Q: The target is the Sporulation initiation factor Spo0A C-terminal domain-containing protein from Bacillota.

Target sequence: MKKRKNNKDLFDAIGKENGVTAEEVRREIEKAIMEARNNPDPEKQAEFKKYFGDGIPTPEEFIHTLAKELKKDQ

Starting nanobody: QVQLQESGGGLVQAGGSLRLSCAASGRTSSLIGMGWFRQAPGKEREFVAAVVAGNVLTYYADSVKGRFTISRDNAKNTVFLQMNSLKPEDTAVYYCAGTDSLGGALNPEKYAYWGKGTQVTVSS

Predicted structure:
């Protein structure tokens, strides 16, 4: 319940900024996750496993991790 | 495997605006992020702006915050850089770049794909 409430606010905000629904935002993130997981480059597969292990992250986990790692490089 | 082509550069007076476009083609499904870098004569290439995970995450160099806006049309794999309030120090060749790395969007070494660049010249 709390997780779903917070995620709705985030994806609603992103959707409003981009002129799309929160559901469209979620679908685009899910597509990005699968594209990253299925990258044929072994180095990129290892990078994915480093951050997310053997599972598939939720859209929320994916975005949180990317935002955190990108700020480290600043 | 991915080709990037910039357009929209040119000559503009200080205070003016330009909109750069970058079309990605080829195996674009691998691009987690796209960005803009610039290089003025005699200087190193510097980060300008990046968008990661579609339009979800955006980053800007401090020198362009509030003046430049990056966006990405995921359906067409095109990224845009709207440049407002241009200054002579914005004069540079602007490069579009693409990455399939999950980190390092501010670091040019993490970008595997580069356009040829487009010249932006801001006159006083």
């Amino acid at each position: 319940m709390k997780k779903r409430k917070n995620n709705k606010d985030l994806f609603d905000a992103i959707g409003k900024e981009n002129g799309v629904t929160a559901e469209e935002v979620r679908r685009e993130i899910e597509k990005a996750i699968m594209e990253a997981r299925n990258n044929p480059d072994p180095e990129k597969q290892a990078e994915f496993k480093k951050y997310f292990g053997d599972g598939i992250p939720t859209p929320e986990e994916f975005i949180h991790t990317l935002a955190k790692e990108l700020k480290k490089d600043q | 495997q991915v080709q990037l082509q910039e357009s929209g550069g040119g000559l503009v007076q200080a205070g003016g605006s330009l909109r750069l476009s970058c079309a990605a083609s080829g195996r674009t499904s691998s691009l987690i992020g796209m960005g803009w870098f610039r290089q003025a004569p005699g200087k190193e290439r510097e980060f300008v702006a990046a968008v990661v995970a579609g339009n979800v995450l955006t980053y800007y160099a401090d020198s362009v915050k509030g003046r430049f806006t990056i966006s990405r049309d995921n359906a067409k794999n095109t990224v845009f850089l709207q440049m407002n309030s241009l200054k002579p120090e914005d004069t540079a060749v602007y490069y579009c770049a693409g990455t399939d790395s999950l980190g390092g969007a501010l670091n040019p070494e993490k970008y595997a794909y580069w356009g040829k660049g487009t010249q932006v010249t801001v006159s006083s």

A: Every structure and effect here is computed, and none comes from a binding measurement.

Q: Numbering sequentially, the first step puts tyrosine in place of both the binder's Leu57, which lies against target Ile63, Leu66 and Ala67, and its Leu106, which meets target Gln74. Can I order this without worrying about losing binding?

A: No, binding is predicted to drop. The variant has no reliable placement on the target, and either bulky ring could be responsible.

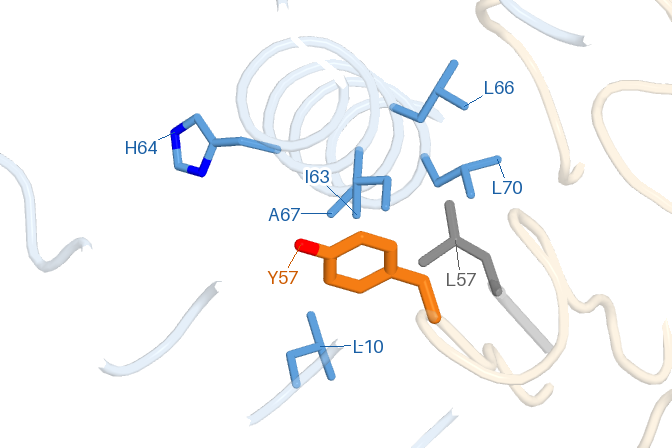
Tyrosine in place of Leu57 near target Ile63, Leu66 and Ala67, with the old side chain gray, the new one orange and target residues blue. Only one of the repeated predictions is pictured each time, with dashes for its possible hydrogen bonds; a bond that most other predictions lack is treated as absent in the text.

Q: Asp100, in the binder's CDR3 loop, hydrogen-bonds to target Asn39 and forms a salt bridge with Lys44. Does asparagine in its place render the binder less effective?

A: Yes, it is predicted to be less effective, and its binding position becomes uncertain. Asparagine keeps the shape but lacks the charge, so attraction to the lysine probably matters.

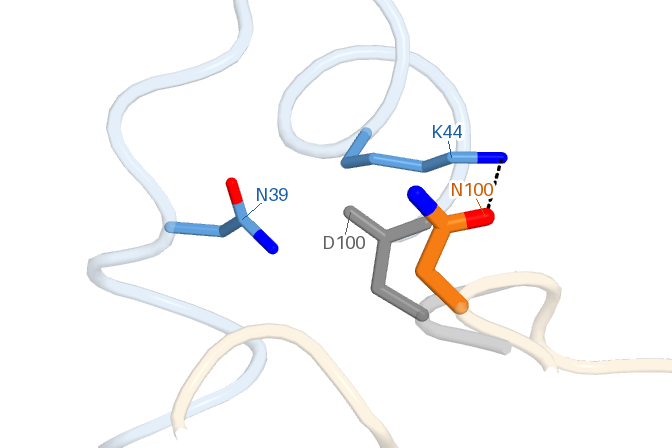
Asparagine in place of Asp100, with target Asn39 and Lys44.

Q: The binder's Ser29, in CDR1, only grazes target Glu35. Could you let me know whether asparagine in its place is likely to hurt the interaction?

A: No, the predicted interaction stays about the same. Asparagine also just brushes Glu35, suggesting a peripheral position. The starting design remains the incumbent, the best so far.

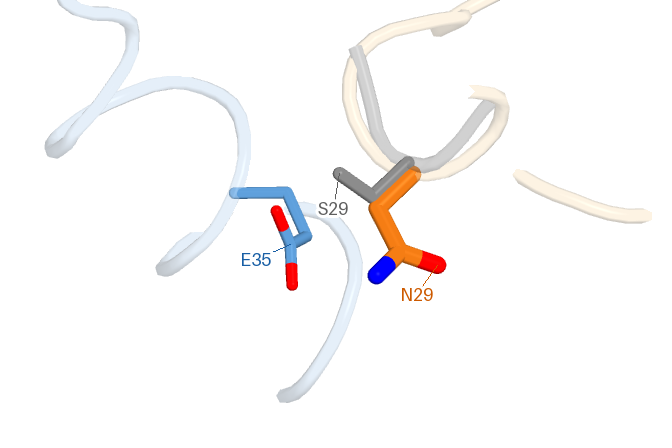
Asparagine in place of Ser29, with target Glu35.

Q: The binder's Leu102, in CDR3, nestles among target Glu47, Phe48, Tyr51, Phe62 and Leu66, with a backbone hydrogen bond to Glu47. Does phenylalanine in its place improve or worsen binding?

A: It worsens predicted binding, and no dependable complex emerges. The pocket is largely hydrophobic, but a rigid ring may fit it less well than a branched chain.

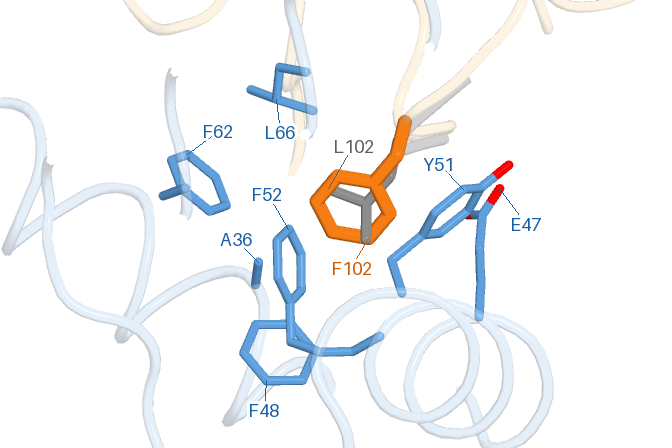
Phenylalanine in place of Leu102, among target Phe48, Tyr51, Phe62 and Leu66.

Q: The binder's Ile32, in CDR1, contacts target Phe62 and Leu66, and its Tyr59, in CDR2, contacts Leu70. Is the variant with leucine in place of Ile32 and proline in place of Tyr59 predicted to be the better binder?

A: Yes, far better, and it becomes the incumbent. Leu32 rests on the target helix bearing Ala32, Glu35 and Ala36, while Pro59 stays on Leu70. Binder Leu57 now reaches Leu70, Leu102 reaches Ala36, and the Gly103 backbone bonds to Glu47. Some contacts with target Lys44 and Leu70 go. The binder seems to settle differently, though neither change can be credited alone.

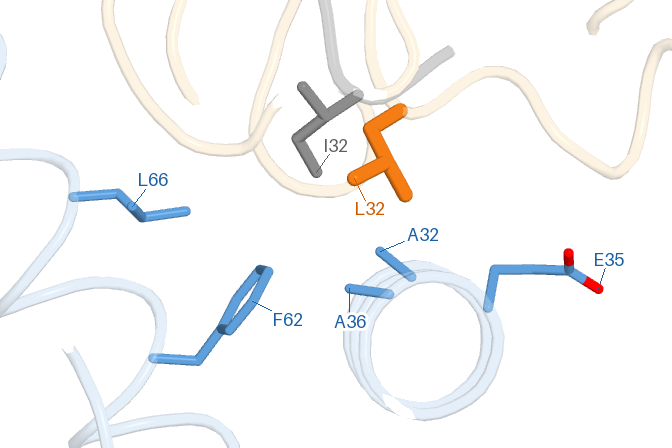
Leucine in place of Ile32, with target Ala32, Glu35, Ala36, Phe62 and Leu66.

Q: If the binder carried glycine in place of Ser29, at the edge of Glu35, and threonine in place of that newly seated Leu32, would binding get stronger?

A: No, it is predicted to weaken. Gly29 still skims target Glu35, but Thr32 hardly reaches Ala36, and binder Leu102 loses that alanine. Threonine may be too short and polar, although glycine could also loosen the loop.

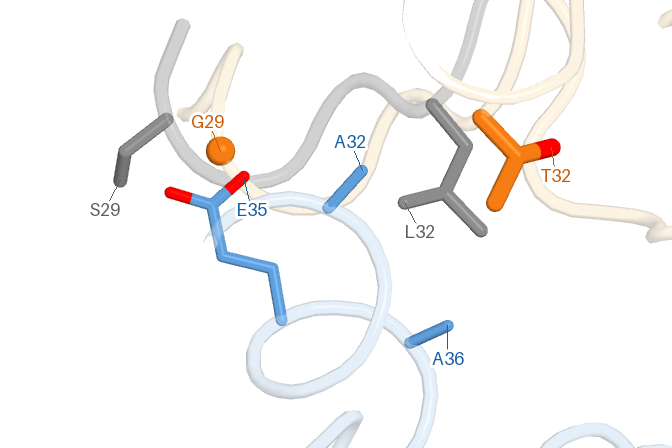
Threonine in place of Leu32 and glycine in place of Ser29, with target Ala32, Glu35 and Ala36.

Q: The binder's Leu57 now lies along target Leu66, Ala67 and Leu70, and its Leu102 fills the aromatic pocket. Can I order phenylalanine in place of Leu57 and valine in place of Leu102 without losing binding?

A: No, predicted binding falls sharply, with no trustworthy arrangement to inspect. The ring might crowd the helix, or valine might underfill the pocket.

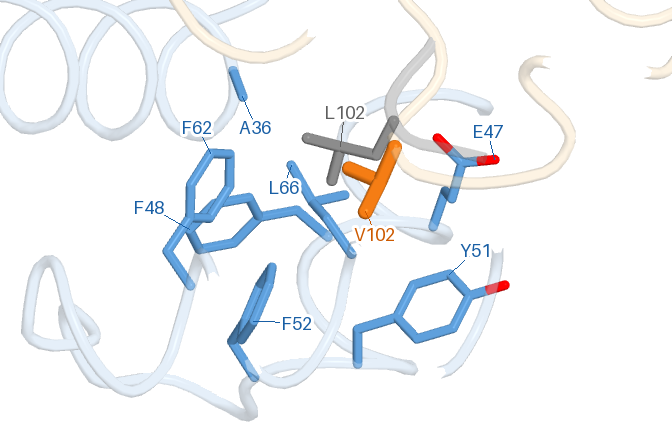
Valine in place of Leu102, among target Phe48, Tyr51, Phe62 and Leu66.

Q: Take lysine in place of Ser29, beside target Glu35, with phenylalanine in place of Leu102 in the pocket. Does that render the binder less effective?

A: Yes, much less effective by prediction. Lys29 makes no salt bridge with Glu35. Phe102 keeps the pocket contacts and adds target Phe52, but binder Leu32 loses Ala32, Leu57 loses Ala67, and Asp100 loses its bond to Asn39. The ring may shift the binder, though lysine could share the blame.

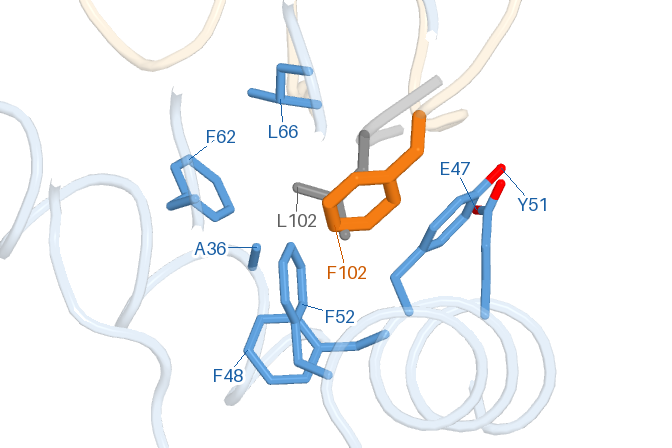
Phenylalanine in place of Leu102, with target Phe48, Tyr51, Phe52 and Phe62.

Q: The binder's Ser101, in CDR3, makes only glancing contact with target Lys44 and Glu47. Is threonine in its place likely to hurt the interaction?

A: No, the modelled interaction is much the same, so the incumbent stays. Binder Thr101 and Asp100 press against Lys44, while contacts with target Ala32 and Asn39 slip away. The gains and losses may cancel.

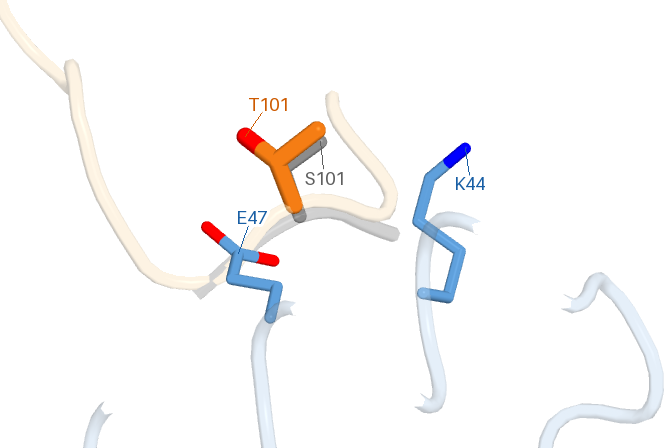
Threonine in place of Ser101, with target Lys44 and Glu47.

Q: The binder's Val56, in CDR2, sits among target Ile14, Ile29 and Ile63. Does asparagine in place of both Val56 and the peripheral Ser29 improve or worsen binding?

A: It greatly worsens predicted binding. Asn56 keeps Ile14 and Ile29 but loses Ile63, and the binder's Gly103 no longer bonds to target Glu47. Since asparagine at 29 is neutral alone in the starting design, the likelier cause is a polar amide among isoleucines.

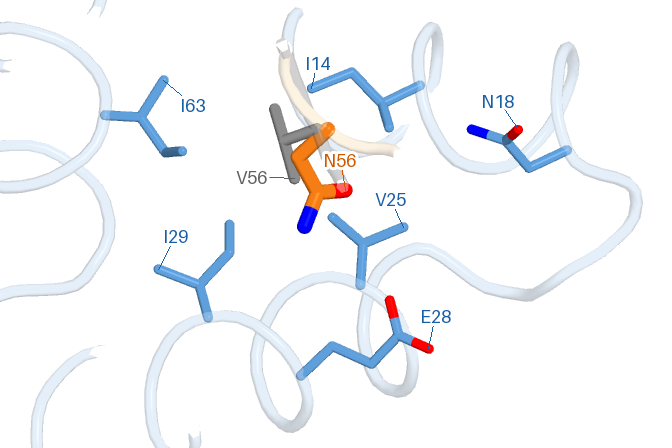
Asparagine in place of Val56, with target Ile14, Ile29 and Ile63.

Q: Is the variant with tryptophan in place of Ser101, which only skirts target Lys44 and Glu47, predicted to be the better binder?

A: Yes, it is predicted better and becomes the incumbent. Trp101 spreads across target Glu43, Lys44 and Glu47. Its broad ring probably covers the carbon stretches of these charged side chains, outweighing the loss of binder Asp100's hydrogen bond to Asn39.

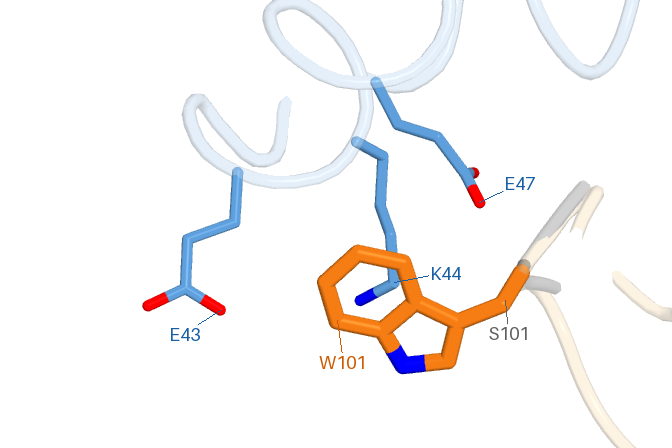
Tryptophan in place of Ser101, with target Glu43, Lys44 and Glu47.

Q: If the binder carried phenylalanine in place of Pro59, which rests on target Leu70, would binding get stronger?

A: No, it is expected to weaken greatly, and the binder finds no convincing position. Proline's compact shape or backbone restraint may matter more than added hydrophobic surface.

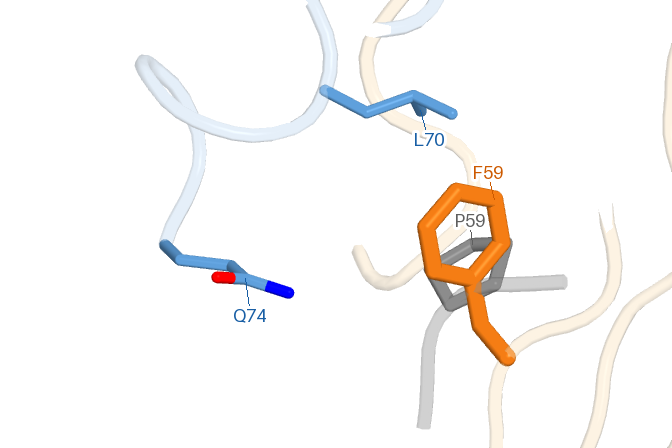
Phenylalanine in place of Pro59, with target Leu70 and Gln74.

Q: The binder's Leu102 occupies the pocket, and both it and Gly103 bond to target Glu47 through their backbones. Can I order alanine in place of Leu102 and arginine in place of Gly103 without losing binding?

A: No, a large drop is predicted, and the complex is too uncertain to read. Alanine would leave the pocket mostly empty, and arginine may distort the loop, but their effects cannot be separated.

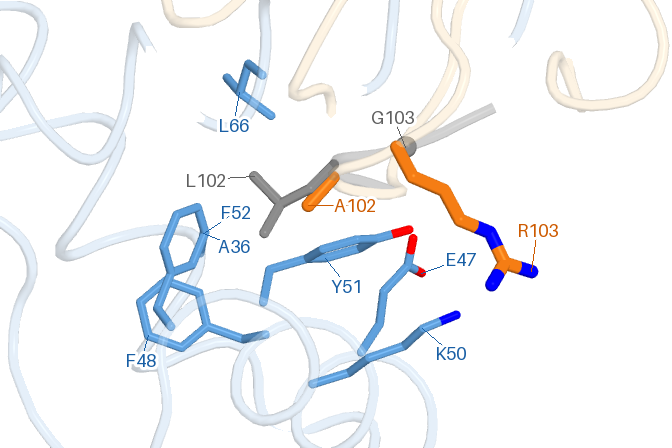
Alanine in place of Leu102 and arginine in place of Gly103, with target Glu47, Phe48 and Tyr51.

Q: Does tyrosine in place of Trp101, which covers target Glu43, Lys44 and Glu47, plus phenylalanine in place of the pocket-filling Leu102, render the binder less effective?

A: Yes, far less effective in the prediction, with no settled binding position. This fits the earlier results for phenylalanine at 102, so tyrosine's own effect remains unknown.

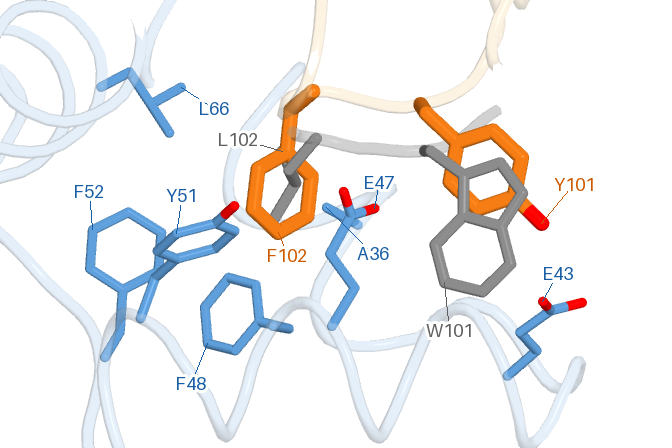
Phenylalanine in place of Leu102 and tyrosine in place of Trp101, with target Glu43, Glu47, Phe48 and Tyr51.

Q: Is asparagine in place of Ser29, near target Glu35, with serine in place of Leu102 in the pocket, likely to hurt the interaction?

A: Yes, it is predicted to hurt badly, leaving no credible placement. Serine is the stronger suspect, being small and polar in a hydrophobic hollow.

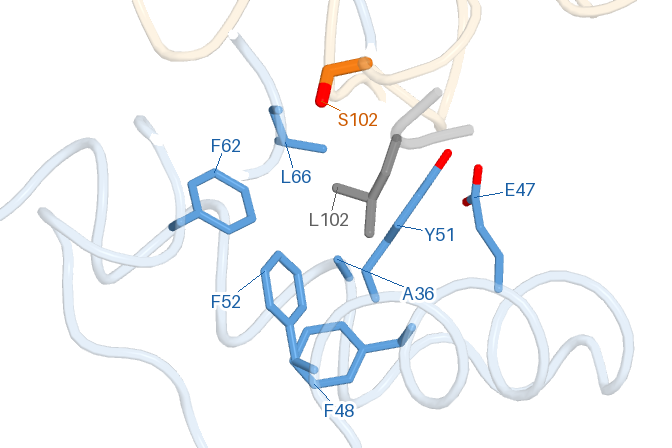
Serine in place of Leu102, laid onto the earlier design's pose, among target Phe48, Tyr51, Phe62 and Leu66.

Q: The binder's Asp100 still has its salt bridge with target Lys44. Does leucine in its place improve or worsen binding?

A: It worsens computed binding. Leu100 scarcely meets the lysine and cannot pair with its charge. Together with the asparagine result, this points to a need for negative charge.

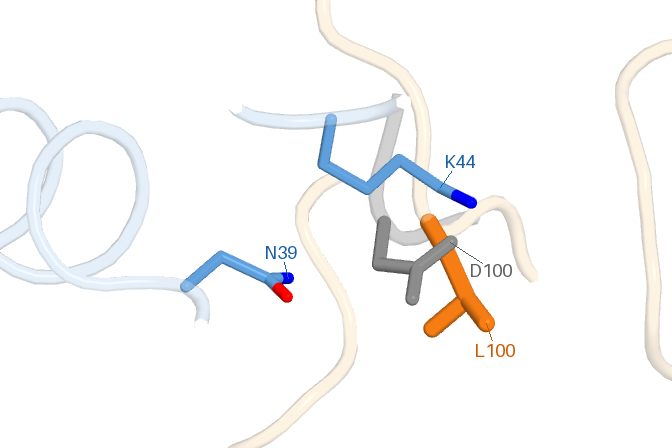
Leucine in place of Asp100, with target Asn39 and Lys44.

Q: Is the variant with asparagine in place of Pro59, the binder residue on target Leu70, predicted to be the better binder?

A: No, it is predicted worse. Asn59 keeps Leu70 and adds a hydrogen bond to target Gln74. However, binder Val56 loses Ile14, and Leu57 trades Leu70 for Ile63. As the phenylalanine result also suggests, proline may hold CDR2 in a favorable shape.

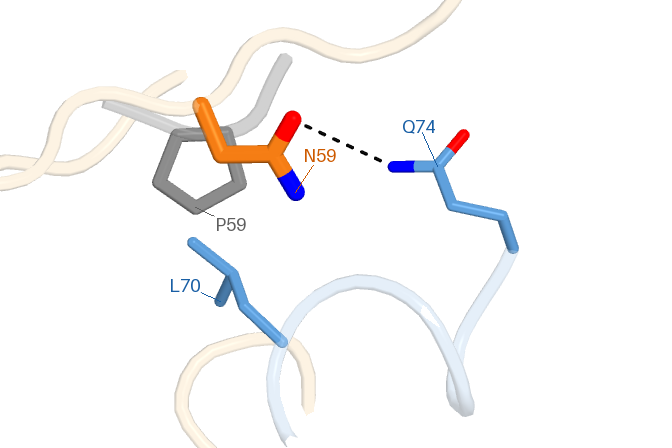
Asparagine in place of Pro59, with target Leu70 and Gln74.

Q: If the binder carried asparagine in place of Trp101, which lies over target Glu43, Lys44 and Glu47, would binding get stronger?

A: No, it is predicted to weaken. Asn101 hydrogen-bonds to Lys44 but gives up the packing across the glutamates. Like serine and threonine, it is probably too small to cover this patch.

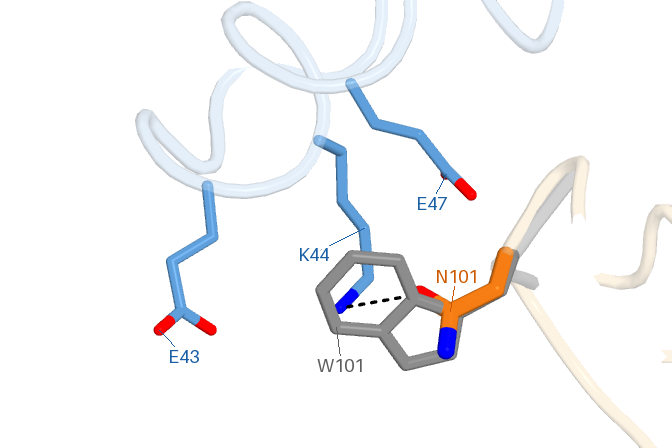
Asparagine in place of Trp101, with target Glu43, Lys44 and Glu47.

Q: Which design comes out best overall?

A: The one with leucine in place of Ile32, proline in place of Tyr59 and tryptophan in place of Ser101. It is predicted to bind far better than the start, with a confidently modelled interface.

Final sequence: QVQLQESGGGLVQAGGSLRLSCAASGRTSSLLGMGWFRQAPGKEREFVAAVVAGNVLTPYADSVKGRFTISRDNAKNTVFLQMNSLKPEDTAVYYCAGTDWLGGALNPEKYAYWGKGTQVTVSS

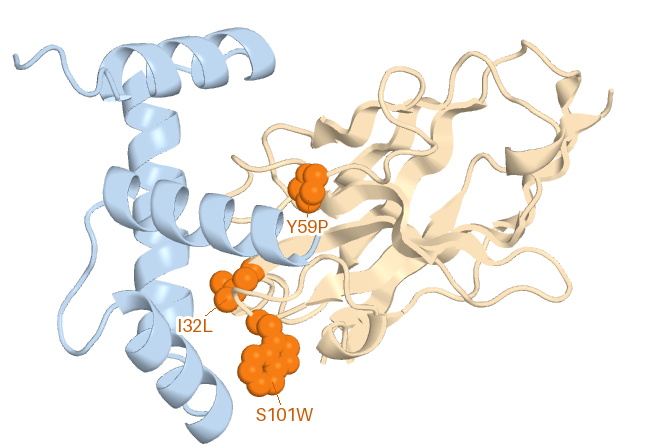
The final complex, with the target pale blue, the binder pale orange and the side chains that differ from the start as orange spheres.

Q: What does this target want from a binder?

A: The predictions favor nonpolar side chains of the right size against its helices. Binder Leu102 fills the pocket around target Phe48, Tyr51, Phe62 and Leu66, and every variant replacing it fares worse, though only phenylalanine is tried alone. Binder Val56 suits the target's isoleucine cluster, Leu57 and Pro59 meet the helix around Leu70, and Leu32 lies on Glu35 and Ala36.

At the target's charged patch, they favor an acid at binder position 100 for Lys44, a broad tryptophan ring at 101, and keeping Gly103, whose backbone bonds to Glu47. Position 29 appears to contribute little.

They argue against neutralizing Asp100, resizing Leu102, replacing Pro59 or trading broad packing for a hydrogen bond. Rings at 57 and polar residues at 32 or 56 also look unfavorable, though that evidence comes only from paired changes.